Our target is a transposase IS200-like domain-containing protein from Spirochaetes bacterium GWB1_27_13: MRQPRELKPGATYHVTATINKFDNIFDPDDIKDMFLRVINEANIKYKFELSNFCIVRNHIEFILKPLKESLSKIMQWILSVFAMRYNHKHEINGHVWYDRFKSRIIETEEEIEASFKLISQRPVEEKLAKKASEYEYCGISLIIKGIFDLIKKPPKNLLELAFNY

Our starting design is an 88-residue minibinder: MLFFDELTDFDVDDPERFFERLGEKFDSFYELLEYFPREVLKRFLRLLREILEEGYDEDEFIERFAELVYDVFGFWMDEDELEEALFR

Predicted complex (target, then binder):
């Protein structure tokens, strides 16, 4: 029998999804822009809070708190819509995502801060930027610019982290 | 009547109806009609009919349906959400 995904009402999640064959399909800016547009559309369609994200190389990561619909429903929509548009753009069929998305519940302020740091530092670890603040396709870029249409305005401790990158 | 019964009572020559019905539970499927040629959508339905004709239990159908979506459209359905929609 399949093990159900661990879901808890009101929880915040660290979410990851990886591209098939670990291909770096996100290296071109237009593909990252495509995914960002899907996230923005999901933000209009569903009720959730997004505290951070990154779109790098062969994967994406979110800090996401569902407010109405389940995590699974929100992520199903995001990943399926991206896959449809990606395949359409490239006139191909088949496998975009490697596997189902992965998620873990993050509950404490320390856990949220740790996840926030991990996501913010991915572009530096992947050698896409020298500083986390310099990477456009991450949540801290929006936070630093004061753009909170997509990203929830962070509490002071995370705001300070963002400005110290 | 289960959503499974409604969904699997389809006409291969009317893929629009099928994906509109599926979209009632999984909104992104409304967009399939825009992004895939009709013949791809009809091929999906022919393959689905083969699964139905071969026989299955609920867990096997969920797995095979998700695999078919992945093979044809490139993304994974959440099997827990699929079970809830089809059989609950």
């Amino acid at each position: 029998m399949r093990q159900p995904r661990e879901l808890k009402p009101g929880a915040t999640y660290h979410v990851t999804a990886t591209i098939n064959k670990f291909d770096n399909i996100f290296d071109p800016d237009d593909i990252k822009d495509m995914f960002l547009r899907v996230i923005n559309e999901a933000n209009i369609k569903y009720k959730f809070e997004l505290s951070n994200f990154c779109i790098v190389r062969n994967h994406i990561e979110f800090i996401l708190k569902p407010l109405k619909e389940s995590l699974s429903k929100i992520m199903q929509w995001i990943l399926s819509v991206f896959a449809m548009r990606y395949n359409h753009k490239h006139e191909i069929n088949g496998h975009v995502w490697y596997d189902r998305f992965k998620s873990r519940i993050i509950e404490t302020e320390e856990e949220i801060e740790a996840s926030f740091k991990l996501i913010s530092q991915r572009p530096v670890e992947e050698k896409l930027a020298k500083k986390a603040s310099e990477y456009e396709y991450c949540g801290i870029s929006l936070i630093i610019k004061g753009i909170f249409d997509l990203i929830k305005k962070p509490p002071k401790n995370l705001l300070e982290l963002a400005f110290n990158y | 009547m289960l959503f499974f019964d409604e969904l699997t009572d389809f006409d291969v020559d009317d893929p629009e109806r099928f994906f509109e019905r599926l979209g009632e539970k999984f909104d992104s499927f409304y967009e399939l009609l825009e992004y895939f040629p009709r013949e791809v959508l009809k091929r999906f339905l022919r393959l689905l009919r083969e699964i139905l004709e071969e026989g299955y239990d609920e867990d096997e159908f969920i797995e095979r349906f998700a695999e078919l979506v992945y093979d044809v459209f490139g993304f994974w359905m959440d099997e827990d959400e699929l079970e809830e929609a089809l059989f609950r």

The site has a helical part and a loop part. One target helix presents Trp77, Ser80, Val81, Met84 and Arg85 to the binder's third helix. Beside it, a target loop running from Asn93 to Arg100 meets the binder's fifth helix and the loop that follows. Acidic binder residues around the start of the sixth helix reach the target's Arg2 and Arg5.

Every structure here, and the direction of every change in binding, is a computed prediction that no measurement has confirmed. Each step mutates the best design so far, which we call the working design, and is judged against it.

We begin with D71S+F75Q. The binder's Asp71, in the fifth helix, hydrogen-bonds to target His95, while Phe75, in the next loop, rests against target Ser80, Ala83 and Met84. The predicted effect is strongly negative, and we keep the starting design. The variant cannot be placed reliably on the target. Putting a polar amide where an aromatic ring met a largely nonpolar patch is a plausible cause, although this step cannot separate the two mutations.

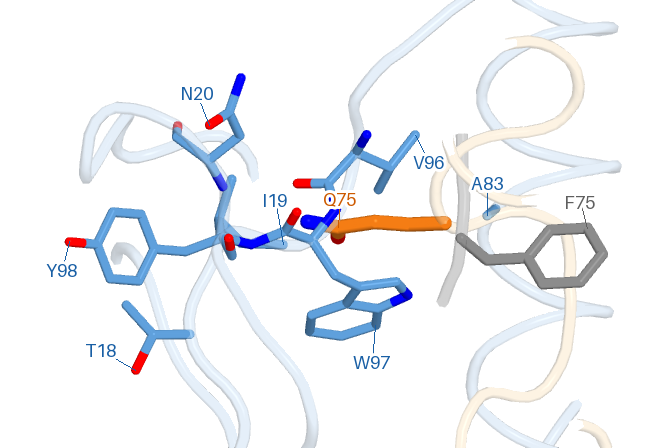
F75Q is overlaid on the earlier pose, with the old side chain gray, the new one orange, and target residues including Ala83, Val96 and Trp97 blue. Only one of the repeated predictions is pictured each time, with dashes for its possible hydrogen bonds; some don't hold up in repeat predictions, and the text doesn't count them.

Next comes S28A+F73M. In the binder's third helix, Ser28 lies against target Trp77 and hydrogen-bonds to target Ser80; in the fifth, Phe73 only grazes target Asn87 and Gly94. The predicted effect is neutral, and neither mutation is kept. Ala28 makes light contact with the target helix, and Met73 still brushes Asn87. Both positions appear to accept these nonpolar replacements.

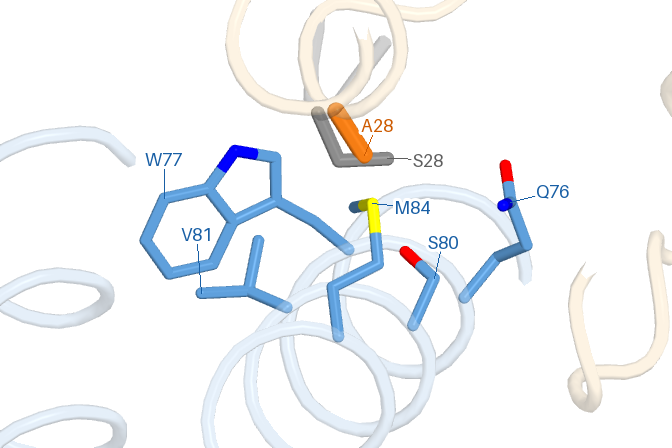
S28A is shown with target Gln76, Trp77, Ser80, Val81 and Met84.

V72S changes a fifth-helix valine that sits at the edge of contact with target Asn93 and Gly94. In prediction the effect is neutral, so valine stays. The serine retains a faint touch on Asn93, and this side chain probably contributes little to the interface.

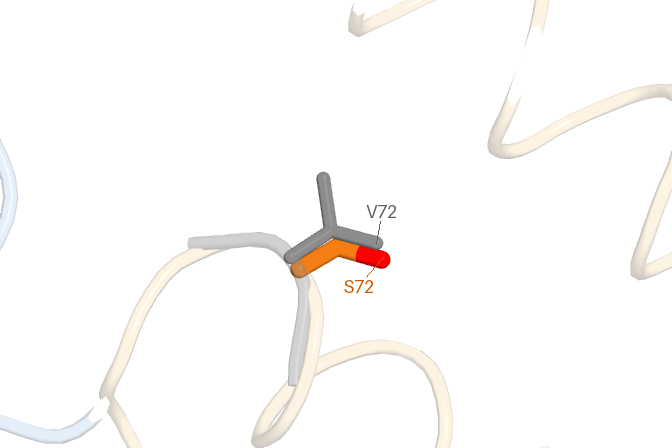
V72S is shown, with no target residue near enough to draw.

Now we take E81L, in the binder's sixth helix, where the glutamate hydrogen-bonds to target Ser70 and leans on target Ser72. The predicted effect is positive, and E81L enters the working design. Leucine settles against the target's Ser72 and Lys73, while binder Tyr70 gains packing with target Trp97. Lysine has a long hydrocarbon stem, so this apparently polar spot may suit a nonpolar partner better than a carboxylate, which is costly to strip of water.

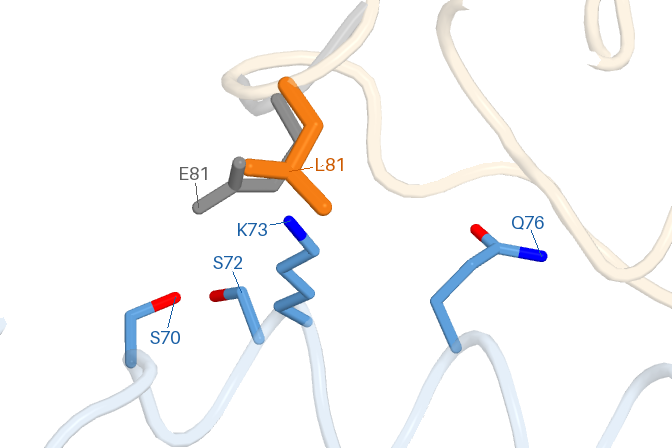
E81L appears beside target Ser70, Ser72, Lys73 and Gln76.

With D27V we return to the third helix, where the binder's aspartate lies against target Lys45 and forms a salt bridge with it. Here the predicted effect is neutral, and Asp27 remains. Valine keeps the packing without the charge pairing, which suggests that the salt bridge adds little net benefit.

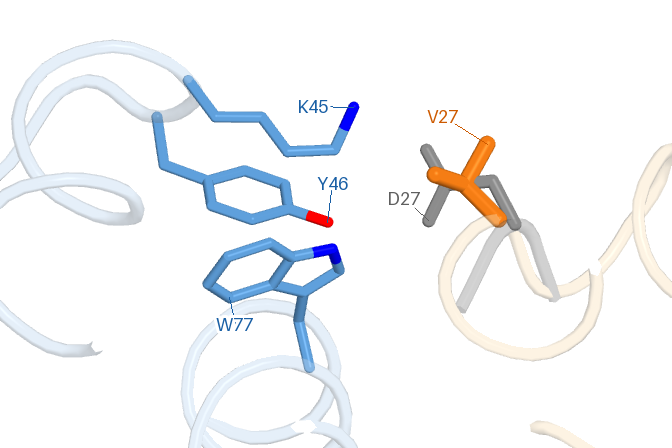
D27V is drawn with target Lys45, Tyr46 and Trp77.

What about F75H? The binder's phenylalanine, you recall, covers target Ser80, Ala83 and Met84. This mutation has a negative predicted effect and is dropped. Histidine reaches Ser80 and Met84 but loses Ala83, and elsewhere binder Tyr35 gives up its hydrogen bonds to target Arg85 and His88. A smaller, more polar ring seems to fill this patch less well.

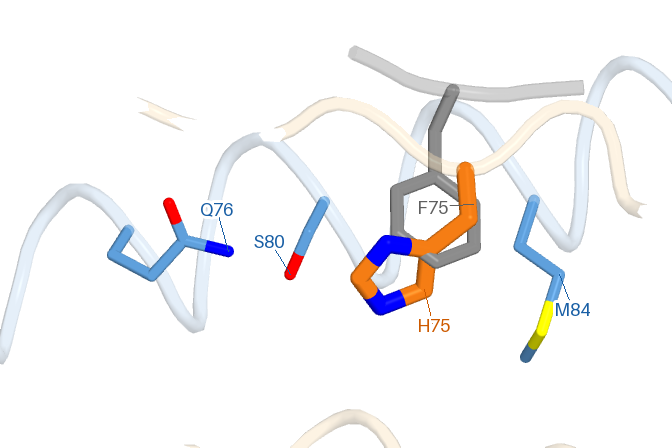
F75H is shown with the binders superimposed, near target Gln76, Ser80 and Met84.

The next step, D71L, replaces the binder aspartate that hydrogen-bonds to target His95. The predicted effect comes out neutral, leaving the working design as it is. Leucine merely skims His95, so that hydrogen bond looks dispensable. This also points toward F75Q as the likelier source of trouble in our first step.

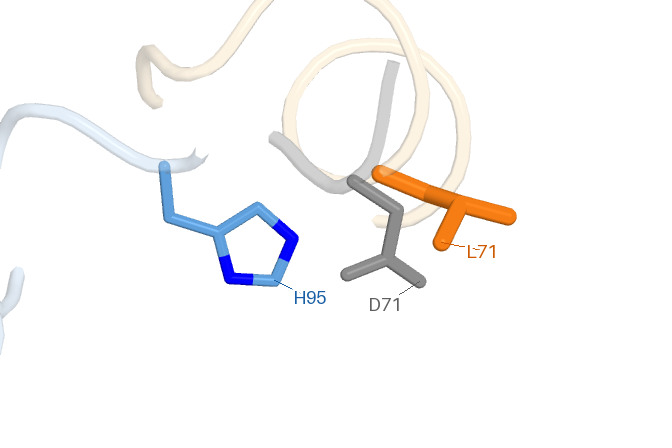
D71L is seen next to target His95.

M77L alters the binder loop ahead of the sixth helix, where methionine makes only glancing contact with target Gln76. Its predicted effect is neutral, and we leave it behind. Leucine packs more fully against Gln76, and the backbone of binder Trp76 gains a hydrogen bond to the same residue. However, binder Asp78 loses its salt bridge to target Arg5, so gains and losses may cancel.

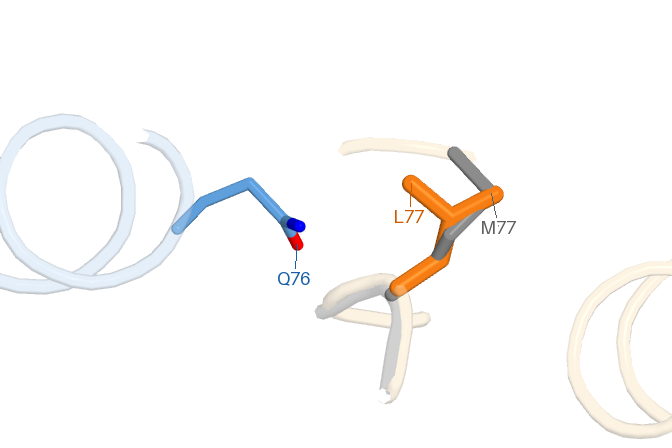
M77L is shown alongside target Gln76.

Now consider S28P, at the binder serine that hydrogen-bonds to target Ser80. The predicted effect is negative, so serine stays. Proline presses against target Trp77 and Ser80 without that bond. Alanine also lacked it and was tolerated, so the likelier problem is proline's backbone: it is rigid, has no amide hydrogen, and may distort this part of the third helix.

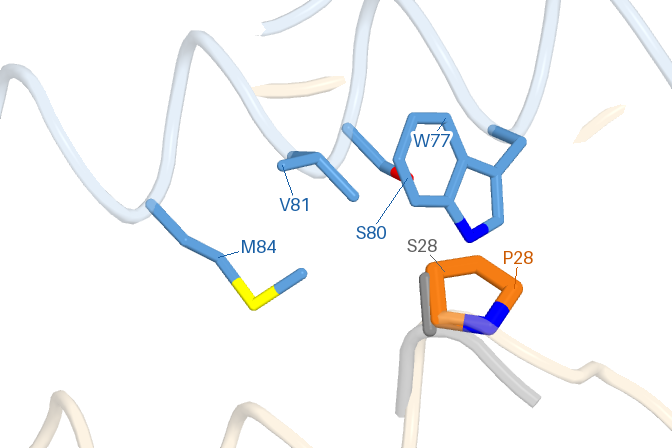
S28P appears with target Trp77, Ser80, Val81 and Met84.

G74S changes a binder loop glycine whose backbone hydrogen-bonds to the backbone of target Gly94, Val96 and Trp97. We get a strongly negative predicted effect and keep glycine. The binder adopts a different pose, in which Ser74 has no lasting contact with the target. Glycine can take backbone angles and fit spaces that other residues cannot, and this close pairing of main chains probably depends on that freedom.

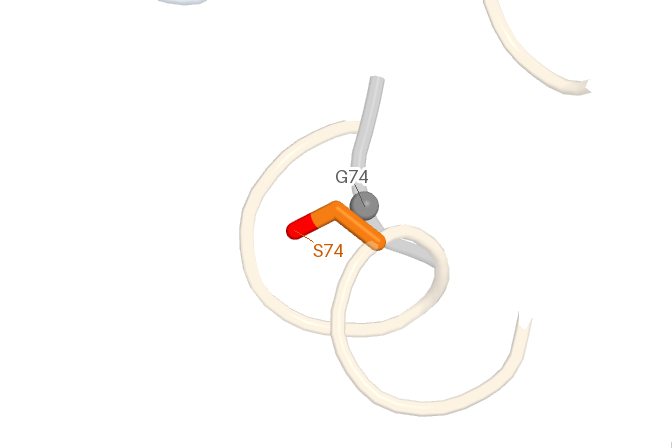
G74S is shown with the binders superimposed and no target residue within drawing range.

S28M puts a long, flexible side chain in place of the binder serine bonded to target Ser80. The effect is predicted to be neutral, and the mutation is not carried forward. Methionine spreads across target Gln76, Ser80 and Met84, perhaps trading the hydrogen bond for packing. With both small and large residues accommodated, the backbone explanation for proline gains support.

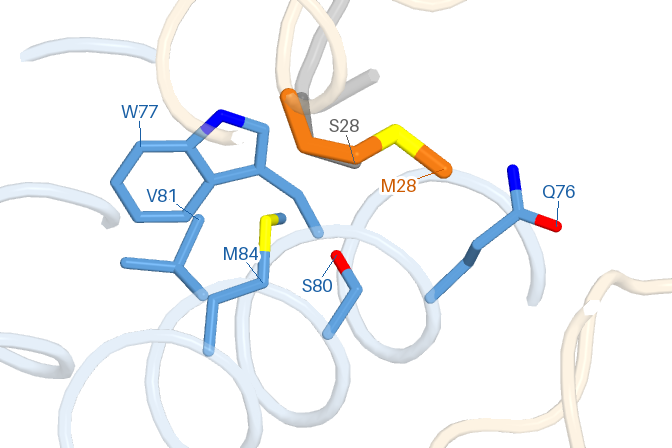
S28M is drawn among target Gln76, Trp77, Ser80, Val81 and Met84.

We move to F36V, in the loop after the binder's third helix, where the ring lies against target Met84 and Asn93. The predicted effect is strongly positive, and F36V joins the working design. Valine itself makes no consistent contact with the target, and although binder Glu31 gains packing on target Val81, other contacts disappear. The contacts do not explain so large a gain. One possibility is that the bulky ring hindered the seating of the neighbouring helix.

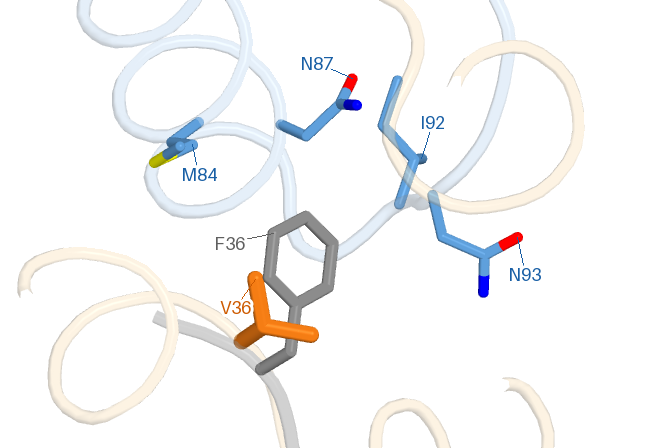
F36V is shown with target Met84, Asn87, Ile92 and Asn93.

D71N swaps the binder's aspartate, the partner of target His95, for its amide counterpart. This has a neutral predicted effect, and Asp71 is retained. Asparagine preserves the hydrogen bond, so the negative charge appears unnecessary, in keeping with the leucine result.

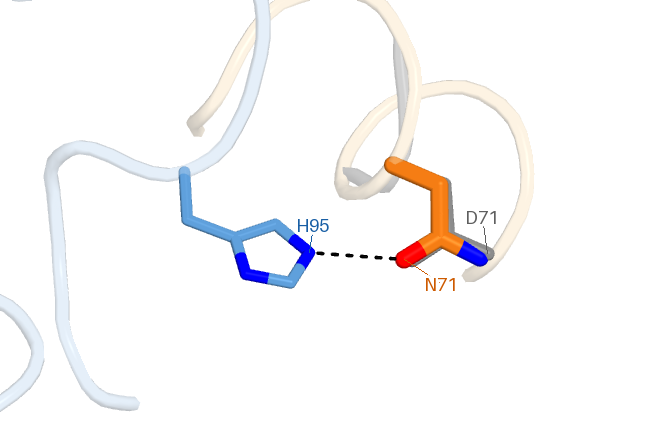
D71N appears beside target His95.

Then we have D59N+F75L. Binder Asp59, in the fifth helix, has no regular partner on the target, whereas Phe75 sits on target Ser80, Ala83 and Met84. For the pair, the predicted effect is strongly negative, and both are discarded. Asn59 remains out of contact. Leu75 misses Ala83, as histidine did, and binder Ser28, Tyr70 and Asp71 lose hydrogen bonds. F75L is the likelier cause, though it is not isolated here; being hydrophobic may not be enough without phenylalanine's size and flat shape.

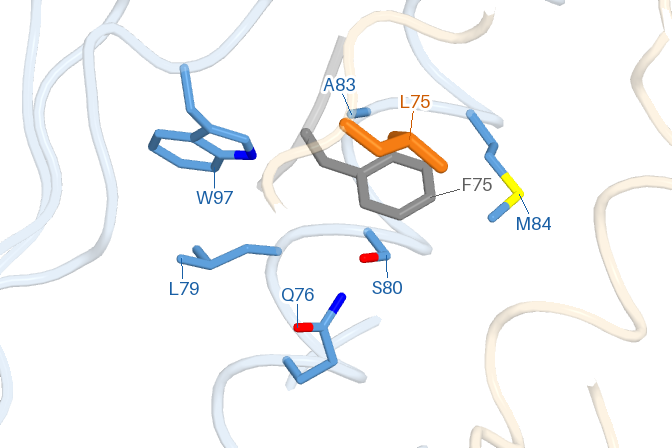
F75L is shown among target residues including Ser80, Ala83, Met84 and Trp97.

L32A+M77N alters two separate regions of the binder. Leu32, in the third helix, contacts target Met84, and Met77, in its loop, lightly brushes target Gln76 and Arg100. Together they have a positive predicted effect, and both go into the working design. Ala32 scarcely reaches Met84, but binder Val36 now packs there. Asn77 makes a hydrogen bond with Arg100 through the backbone, and binder Asp78 regains its salt bridge to target Arg5. More room around Met84, a better-seated loop, or both could be responsible.

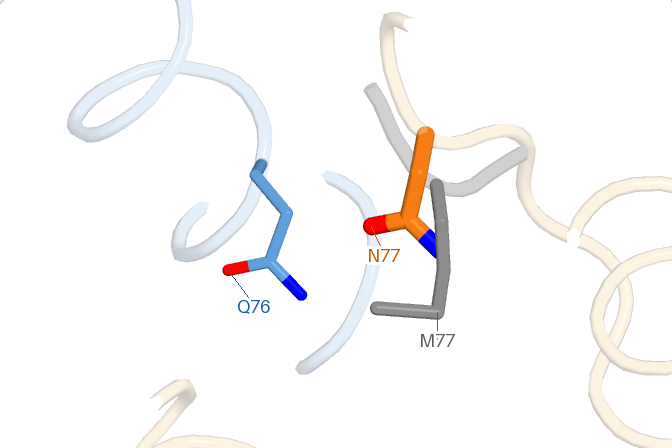
M77N is drawn with target Gln76.

Next is E31R+V40N. The binder's Glu31, in the third helix, lies on target Val81 and pairs with target Arg85, while sitting near the like charge of target Glu41. Binder Val40, in the fourth helix, rests on target Asn93. The predicted effect is negative, so neither is adopted. Arg31 keeps the Val81 contact but brings a positive charge close to Arg85, and Asn40 hardly meets Asn93. Either repulsion or lost packing could account for the decline.

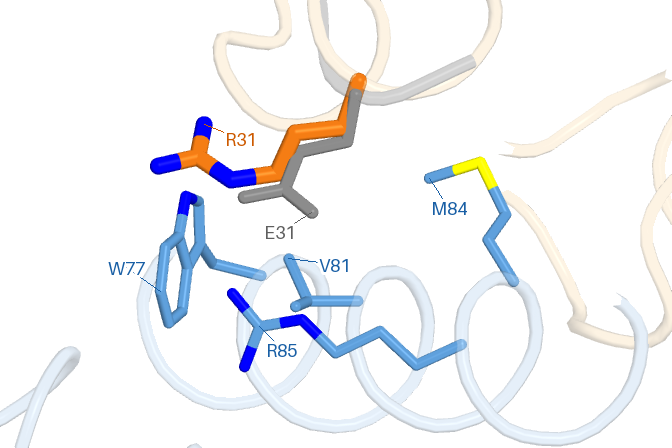
E31R appears with target Trp77, Val81, Met84 and Arg85.

F73E replaces the fifth-helix phenylalanine that only skirts target Ala83, Asn87 and Gly94. Its predicted effect is strongly negative, and Phe73 stays. No dependable pose emerges, so there are no new contacts to read. Since methionine was tolerated, this position probably needs a nonpolar residue, perhaps to support the binder's own fold next to Gly74 and Phe75.

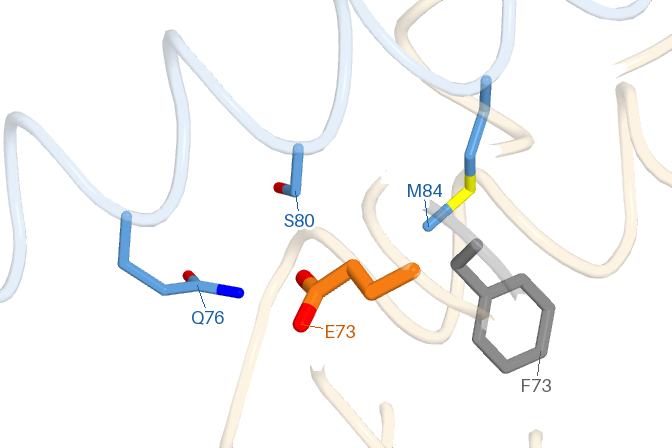
F73E is overlaid on the earlier pose, with target Gln76, Ser80 and Met84.

E31M changes the binder glutamate that rests on target Val81, near the target's Glu41 and salt-bridged to its Arg85. The predicted effect is neutral, and glutamate is kept. Methionine holds on to Val81, and binder Tyr35 gains a hydrogen bond to Arg85. Removing an attraction and a repulsion together may balance out, so loss of the salt bridge alone is unlikely to explain the E31R+V40N result.

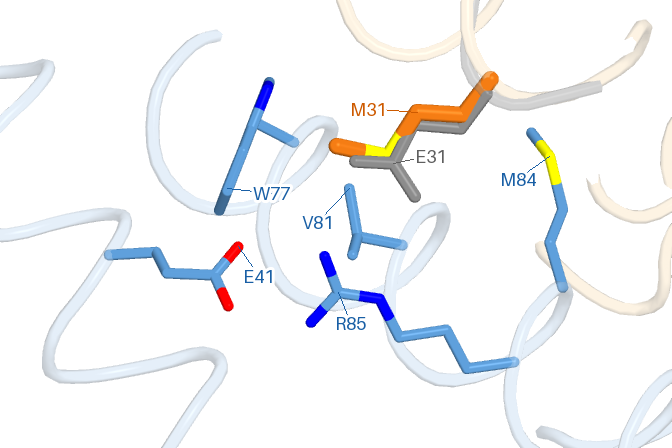
E31M is shown with target Glu41, Trp77, Val81, Met84 and Arg85.

The best design overall carries L32A+F36V+M77N+E81L, with a confidently modelled interface and a strongly positive predicted effect relative to the start: MLFFDELTDFDVDDPERFFERLGEKFDSFYEALEYVPREVLKRFLRLLREILEEGYDEDEFIERFAELVYDVFGFWNDEDLLEEALFR

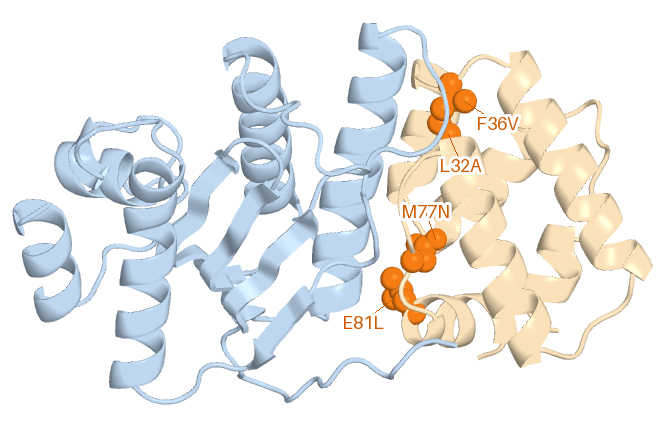
The whole final complex shows the target in pale blue, the binder in pale orange, and side chains that differ from the start as orange spheres.

So what does this target want from a binder? The predictions favor preserving the binder's segment from 73 to 75: a nonpolar residue at 73, glycine at 74 to pair with the backbone of target Val96 and Trp97, and phenylalanine at 75 over target Ser80 and Ala83. Around it, binder Tyr35, Tyr70 and Trp76 supply aromatic packing, and Asp78 and Glu79 pair with target Arg5 and Arg100, though no step tests those positions.

The predictions also favor leucine over glutamate at binder position 81, beside target Ser72, and valine over phenylalanine at 36, near target Met84. Alanine at 32 and asparagine at 77 are favored as a pair. Binder positions 27, 28, 31, 71 and 72 allow some variation, and the polar side-chain contacts among them look individually replaceable.

The changes to avoid, on these predictions, are proline at 28, a negative charge at 73, a side chain even as small as serine's at 74, and a smaller or more polar residue at 75. Arginine at 31, facing target Arg85, is also disfavored, at least in combination with asparagine at 40.